Researcher: The target is the eukaryotic large ribosomal subunit protein eL38.

Target sequence: MNRIEEIKDFLLTARRKDAKSVKIKKNKNNVKFKVRCSKYLYTLVITDKEKAEKLKQSLPPGDLEEQKALVCSRLV

Starting antibody Fv, numbered sequentially along each chain: VH: EVQLVQSGAEVKKPGASVKVSCKASGYNFAGNFMHWVRQAPGQGLEWIGYIIPFNNEATYRRKFQGRVTMTADTSTSTVYMELSSLRSEDTAVYYCARFYQISFYGGVLDYWGQGTLVTVSS VL: DVQVTQSPSSLSASVGDRVTITCRSSQSLYDGYYYSTLSWYLHKPGKAPQLLIYEISNRASGVPDRFSGSGSGTDFTLTISSLQPEDFATYYCQQERDYLQTFGQGTKVEIK

In silico complex, binder last:
Amino acid sequence: MNRIEEIKDFLLTARRKDAKSVKIKKNKNNVKFKVRCSKYLYTLVITDKEKAEKLKQSLPPGDLEEQKALVCSRLV
Amino acid sequence: EVQLVQSGAEVKKPGASVKVSCKASGYNFAGNFMHWVRQAPGQGLEWIGYIIPFNNEATYRRKFQGRVTMTADTSTSTVYMELSSLRSEDTAVYYCARFYQISFYGGVLDYWGQGTLVTVSS
Amino acid sequence: DVQVTQSPSSLSASVGDRVTITCRSSQSLYDGYYYSTLSWYLHKPGKAPQLLIYEISNRASGVPDRFSGSGSGTDFTLTISSLQPEDFATYYCQQERDYLQTFGQGTKVEIK
Repeated sequence: MNRIEEIKDFLLTARRKDAKSVKIKKNKNNVKFKVRCSKYLYTLVITDKEKAEKLKQSLPPGDLEEQKALVCSRLV
Repeated sequence: EVQLVQSGAEVKKPGASVKVSCKASGYNFAGNFMHWVRQAPGQGLEWIGYIIPFNNEATYRRKFQGRVTMTADTSTSTVYMELSSLRSEDTAVYYCARFYQISFYGGVLDYWGQGTLVTVSS
Repeated sequence: DVQVTQSPSSLSASVGDRVTITCRSSQSLYDGYYYSTLSWYLHKPGKAPQLLIYEISNRASGVPDRFSGSGSGTDFTLTISSLQPEDFATYYCQQERDYLQTFGQGTKVEIK
């Protein structure tokens, strides 16, 4: 399990060409932001729920997998 | 309605510092990056760097590293750019611009401040 | 470092003319570990720059149909199909990669 510790690194990981999906899971004591790449699942854990909400709002709307499919078809 | 309102024009001597403010309204300030761009007389647009308001993390173009500092105050929805050790070639109009991430593949500078003229002269 | 070069640096045109501006990047939008995108901006003296085109060919909100963008890889074009009086300005292409912004040197469109 690859853990990301910095918010900027999470945002950059989600923009990788091999990034497939981004998921947000709210738990009782934290919020986990997960980006699935080809080989690894990278996880950022944020315990401050207000900070997690602000990070969620920095993400573009919609499903990453759907967006990547649309971009790939336009570039080809 | 998104608005970015910048502080007024400044006249400075070489070696001094200038701090330009940019007050945002009409959108989620903390959730959008803010960029700074300048234009010197007779020149094109030149990118300076950006700041992530909710954690005050900034990234600067290599040319400005060591002379520029960006900060954000989320309680007033205001970013600041301070440029030190001013030279005459730093005379320019300085703009703040909101970075809006359209998709996971990139974003744009969709709203700009009105600009702040900084004049550096002897 | 990415470098973006526009052509021409300036041009003179009349109202109603078709105007074409080209943009070349030293790094393909398809190269690299991260996605990259290309946009076009309009800038008039004394005013803030204005977004025209994003993601190569999409018009920003409120931008008239006479503006269109095209291209791929390293070569991109902004076209104004019928120049209007308000279109005399300087136009910039801009590549974004890793939140880093690179502007072309600009193309000044002047009245003939």

Modeller: All structures and binding effects discussed here are inferred by computation, not measured.

Researcher: The first candidate combines heavy-chain F104L with light-chain D98G. What do the old residues touch, and how does it fare?

Modeller: Heavy-chain Phe104, in CDR-H3, lies against target Ala14, Val22, Pro60, Leu64 and Gln67, and its backbone hydrogen-bonds to Gln67. Light-chain Asp98, in CDR-L3, rests on target Leu12. The candidate is a better predicted binder and becomes the parent sequence.

Heavy-chain Leu104 meets target Gly62, while light-chain Gly98 only grazes the target. The pose shifts: heavy-chain Asn55 reaches target Ile7, and heavy-chain Tyr105 stops packing against target Gln67, Lys68 and Val71. The smaller residues may let the antibody settle more comfortably, but neither replacement can be credited alone.

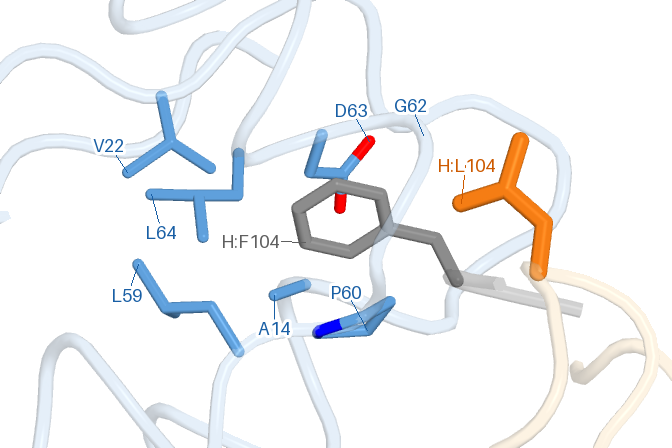
Heavy-chain F104L, with the old side chain gray, the new one orange, and target residues including Val22, Pro60 and Gly62 blue. Throughout, dashed lines are the polar contacts of just the one model drawn; the text goes by what most predictions agree on, which may be fewer bonds.

Researcher: What about heavy-chain F33V?

Modeller: This CDR-H1 phenylalanine sits against Leu11 on a target helix. The candidate scores far below the parent sequence.

Valine makes no lasting contact with the target, although heavy-chain Glu57 gains a hydrogen bond to the backbone of target Ile7. Valine is hydrophobic too, but probably too short to cover the leucine as the ring does.

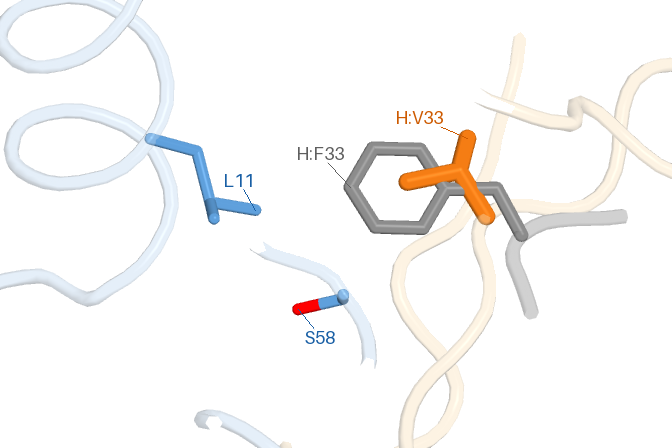
Heavy-chain F33V beside target Leu11 and Ser58.

Researcher: How does light-chain Y99F do?

Modeller: The tyrosine, in CDR-L3, nestles against target Leu11, Leu12 and Arg15. The replacement is computed to be strongly unfavorable.

Phenylalanine keeps the same partners, and heavy-chain Leu104 even gains contact with target Pro60 and Leu64, so the contacts do not explain the result. The missing hydroxyl may matter to the ring's polar surroundings.

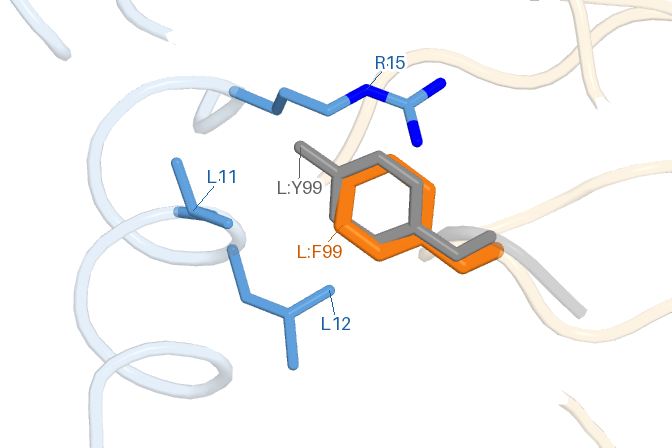
Light-chain Y99F with target Leu11, Leu12 and Arg15.

Researcher: And heavy-chain G31H together with heavy-chain F54I?

Modeller: The glycine, in CDR-H1, only brushes target Gln57 and Ser58. The phenylalanine, in CDR-H2, contacts target Ile7, Lys51, Lys54 and Leu55. This candidate is a much poorer predicted binder than the parent sequence.

Histidine leans on target Gln57 and hydrogen-bonds to it, and heavy-chain Glu57 picks up target Glu6 and Ile7. The new isoleucine, however, loses target Ile7. Poorer coverage of that hydrophobic patch could be the cost, though the histidine may also contribute.

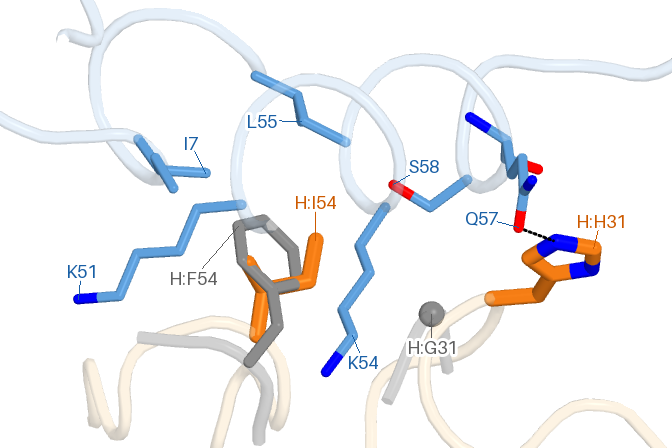
Heavy-chain G31H and F54I among target Ile7, Lys51, Lys54, Leu55, Gln57 and Ser58.

Researcher: What happens with light-chain Y33F?

Modeller: This CDR-L1 tyrosine lies along target Arg16 and hydrogen-bonds to it, while its backbone pairs with that of target Lys17. By the score, the candidate is inferior to the parent sequence.

Phenylalanine retains only the backbone bond. The likely cost is the lost contact with the arginine, to which a tyrosine hydroxyl offers a hydrogen-bond acceptor.

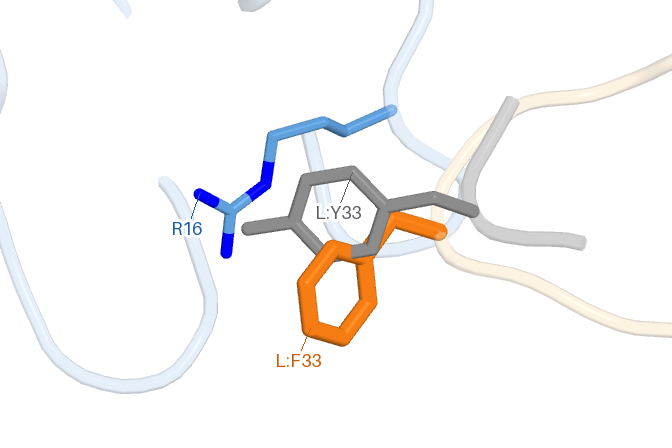
Light-chain Y33F next to target Arg16.

Researcher: Suppose the light chain takes both D31Y and Y35R.

Modeller: Both are in CDR-L1. The aspartate's backbone hydrogen-bonds to target Lys17. The tyrosine rests on target Arg16 and Lys17 and bonds backbone to backbone with target Arg15. The candidate scores about level with the parent sequence, which stays in place.

Light-chain Tyr31 scarcely reaches target Lys17. Light-chain Arg35 keeps the old contacts and adds hydrogen bonds to target Arg15 and the backbones of target Arg16 and Ala19. A gain at one position may offset a loss at the other.

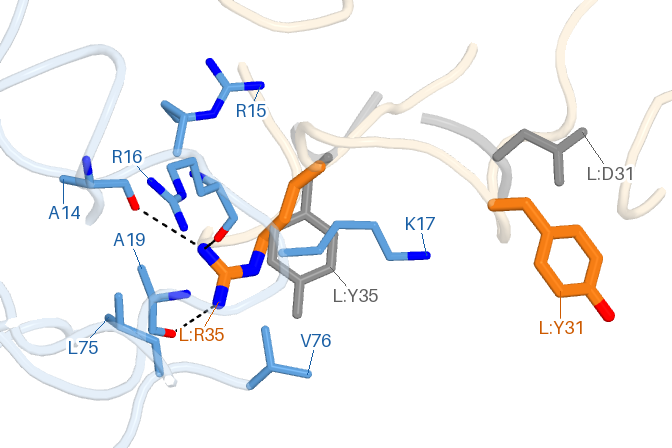
Light-chain D31Y and Y35R with target residues including Arg15, Arg16, Lys17 and Ala19.

Researcher: What does heavy-chain G106E do?

Modeller: This CDR-H3 glycine has only a glancing contact with target Arg15. The replacement is computed to be highly unfavorable.

Glutamate hardly touches the arginine either, forming no salt bridge, and the pose shifts. The loop may need glycine's small size or its unusual backbone freedom. A nearby opposite charge does not guarantee a useful pairing.

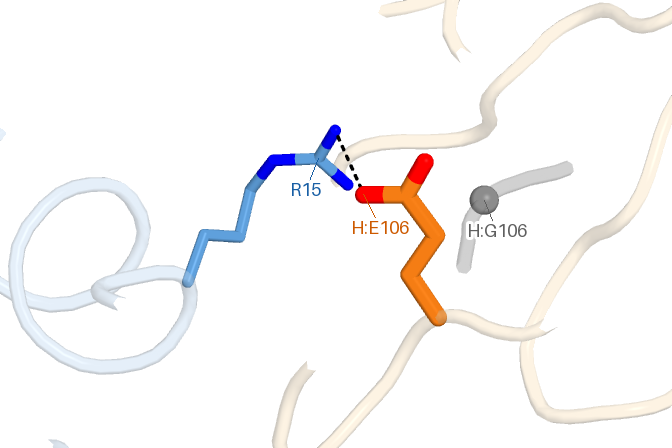
Heavy-chain G106E near target Arg15.

Researcher: How about heavy-chain F54W with light-chain Y33V?

Modeller: The phenylalanine covers target Ile7, Lys51, Lys54 and Leu55. The tyrosine has its packing and hydrogen bond with target Arg16, plus the backbone bond with target Lys17. Together the replacements are computed to be roughly neutral, and neither is carried forward.

Tryptophan keeps the phenylalanine's partners and adds a hydrogen bond to target Ser58. Valine loses the hydrogen bond to target Arg16 but keeps the packing and the backbone bond. Both may be tolerated, or their effects may cancel.

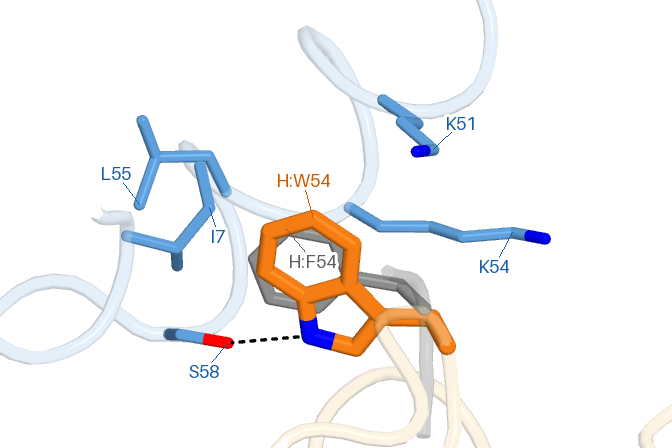
Heavy-chain F54W amid target Ile7, Lys51, Lys54, Leu55 and Ser58.

Researcher: And light-chain Y99W?

Modeller: The tyrosine here contacts target Leu11, Leu12 and Arg15. With tryptophan, the candidate is far inferior by the score.

The larger ring touches the same residues, but light-chain Tyr35 loses its backbone bond with target Arg15. Extra bulk may disturb the neighboring loop. Since phenylalanine also fares badly, being aromatic seems insufficient here.

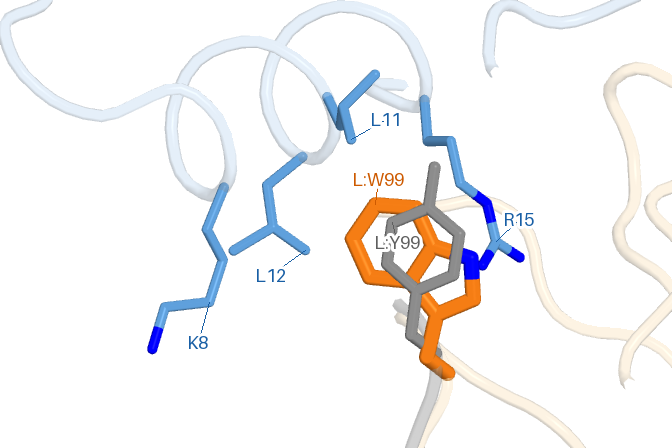
Light-chain Y99W beside target Lys8, Leu11, Leu12 and Arg15.

Researcher: What comes of heavy-chain Y105R?

Modeller: In the parent sequence, this CDR-H3 tyrosine just skims target Arg15. The candidate scores above the parent sequence and takes its place.

The new arginine hydrogen-bonds to target Arg15 through its backbone. Heavy-chain Leu104 does likewise and also settles against target Val22 and Pro60. The benefit probably comes from a better-seated loop, since no charge pair appears.

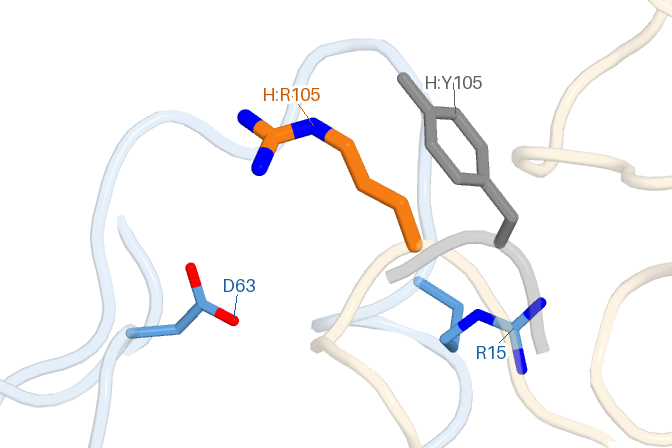
Heavy-chain Y105R with target Arg15 and Asp63.

Researcher: How does heavy-chain Q101R compare?

Modeller: This CDR-H3 glutamine rests against target Pro60. The replacement gives a much poorer predicted binder.

Arginine keeps that contact and hydrogen-bonds to the side chain and backbone of target Ser58. Elsewhere, hydrogen bonds disappear between heavy-chain Thr59 and target Lys8, and between light-chain Leu29 and target Lys17. A long, positive side chain may be hard to accommodate near target Arg15, despite the added bonds.

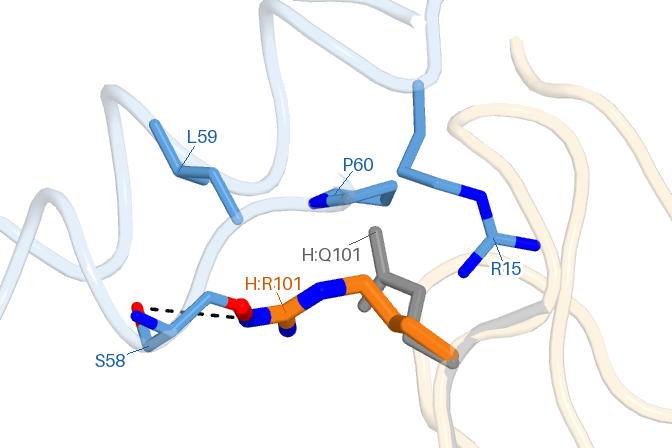
Heavy-chain Q101R near target Arg15, Ser58, Leu59 and Pro60.

Researcher: What about heavy-chain G31I?

Modeller: The glycine makes only faint contact with target Gln57 and Ser58. This replacement is computed to be favorable and joins the parent sequence.

Isoleucine lies against target Lys54 and Gln57, and its backbone hydrogen-bonds to target Ser58. Heavy-chain Gln101 also reaches target Pro61. Filling space along the helix apparently outweighs what is lost: heavy-chain Leu104's contact with target Val22, and the hydrogen bonds from heavy-chain Thr59 and light-chain Leu29. The earlier histidine came with another replacement, so it offers no clean comparison.

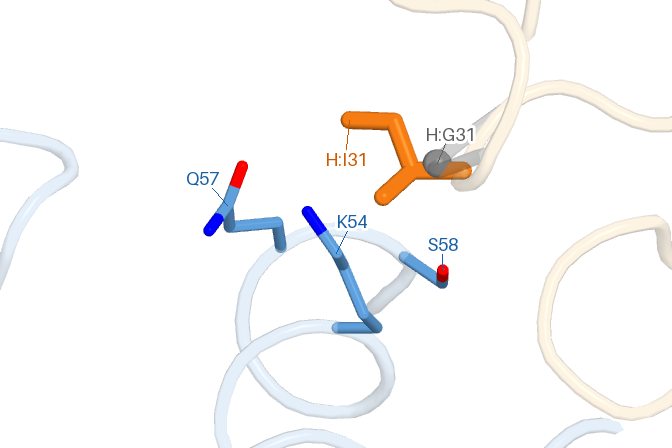
Heavy-chain G31I alongside target Lys54, Gln57 and Ser58.

Researcher: And heavy-chain Q101E?

Modeller: The glutamine now touches target Pro60 and Pro61. The candidate scores far below the parent sequence.

Glutamate forms a salt bridge with target Arg15 and keeps Pro60 but loses Pro61. Heavy-chain Ile31 also loses its backbone bond to target Ser58. The salt bridge may not repay the cost of stripping water from a charged group. Either charge fares badly at this position.

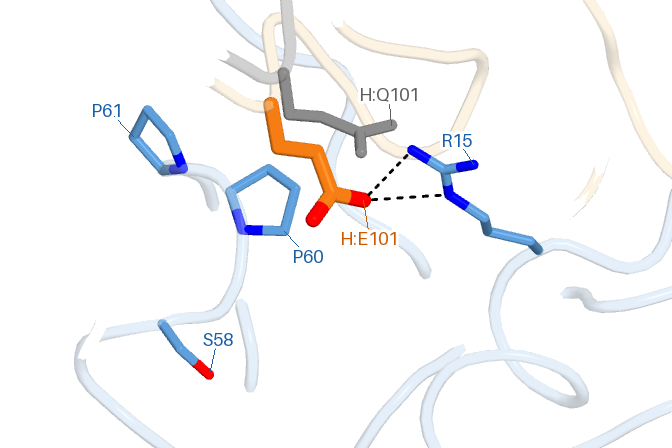
Heavy-chain Q101E with target Arg15, Ser58, Pro60 and Pro61.

Researcher: What if heavy-chain Q101N is paired with light-chain Y99Q?

Modeller: The glutamine lies on target Pro60 and Pro61, and the tyrosine on target Leu11, Leu12 and Arg15. The result is a poorer predicted binder than the parent sequence.

Heavy-chain Asn101 keeps target Pro60 and bonds to the backbone of target Ser58. Light-chain Gln99 bonds to the backbone of target Lys8 and keeps Leu12, but loses Leu11 and Arg15. The pose shifts: among other changes, heavy-chain Asn55 gains a hydrogen bond to target Lys51, while heavy-chain Asn28 and Ile31 lose theirs to target Gln57 and Ser58. Reduced packing by the smaller side chains is a plausible cause, but their effects cannot be separated.

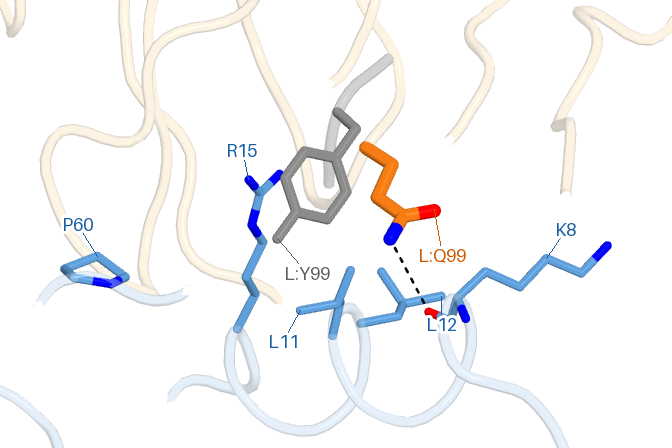
Light-chain Y99Q among target Lys8, Leu11, Leu12, Arg15 and Pro60.

Researcher: How does heavy-chain F99Q fare?

Modeller: This CDR-H3 phenylalanine hardly reaches target Arg15. The candidate is inferior to the parent sequence by the score.

Glutamine's contact is just as marginal. Light-chain Tyr35 gains a bond to the backbone of target Lys17, but heavy-chain Asn28 and Ile31 lose their hydrogen bonds, and heavy-chain Gln101 leaves target Pro61. The ring may support the heavy-chain loops from within.

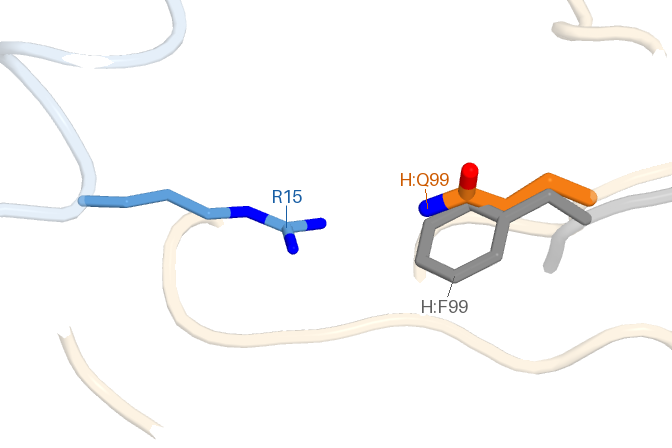
Heavy-chain F99Q beside target Arg15.

Researcher: And light-chain Y35I?

Modeller: The tyrosine lies across target Arg16 and Lys17, with its backbone bonded to that of target Arg15. The replacement is computed to be unfavorable.

Isoleucine preserves the backbone bond and the lysine contact but loses target Arg16. Light-chain Asp31 also loses its bond to target Lys17, and heavy-chain Gln101 its contact with target Pro61. Reach may matter here, since both tyrosine and arginine span the two basic target residues.

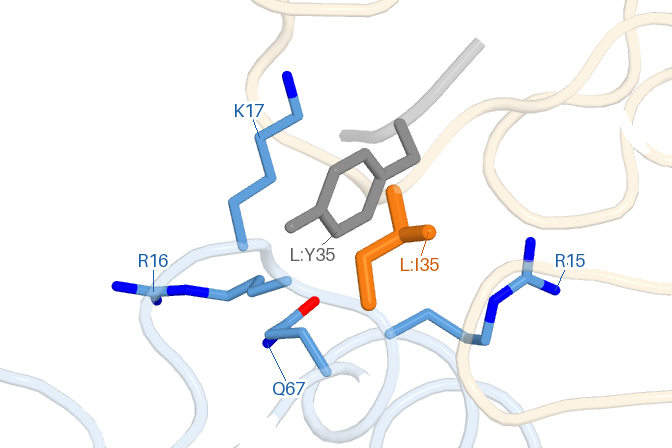
Light-chain Y35I with target Arg15, Arg16, Lys17 and Gln67.

Researcher: Which candidate is best overall?

Modeller: The one carrying heavy-chain G31I, F104L and Y105R with light-chain D98G. It is a far better predicted binder than the starting antibody, and confidence in its modelled interface is moderate.

Its sequence: VH: EVQLVQSGAEVKKPGASVKVSCKASGYNFAINFMHWVRQAPGQGLEWIGYIIPFNNEATYRRKFQGRVTMTADTSTSTVYMELSSLRSEDTAVYYCARFYQISLRGGVLDYWGQGTLVTVSS VL: DVQVTQSPSSLSASVGDRVTITCRSSQSLYDGYYYSTLSWYLHKPGKAPQLLIYEISNRASGVPDRFSGSGSGTDFTLTISSLQPEDFATYYCQQERGYLQTFGQGTKVEIK

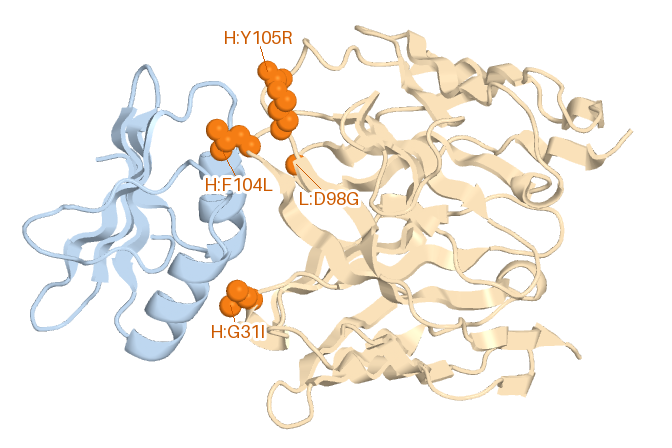
The whole final complex, with the target pale blue, the binder pale orange, and side chains that differ from the start as orange spheres.

Researcher: What does this target want from a binder?

Modeller: The predictions favor aromatic rings over the hydrophobic parts of its helices: heavy-chain Phe33 on target Leu11, heavy-chain Phe54, or perhaps tryptophan, on target Ile7 and Leu55, and specifically tyrosine at light-chain 99 on target Leu11, Leu12 and Arg15. Isoleucine at heavy-chain 31 adds packing along target Lys54 and Gln57, and neutral heavy-chain Gln101 suits target Pro60 and Pro61.

Along the target's basic stretch from Arg15 to Lys17, they favor backbone hydrogen bonds from CDR-L1 and heavy-chain Arg105, with light-chain Tyr33 and Tyr35 lying against target Arg16. Light-chain Glu96 supplies a modelled salt bridge to target Arg15, though no candidate tests it.

They argue against trading these rings for short side chains, altering light-chain Tyr99, charging heavy-chain position 101, or putting glutamate at heavy-chain 106. They also favor keeping heavy-chain Phe99, despite its slight contact. A new hydrogen bond or salt bridge is not enough on its own to make a better predicted binder.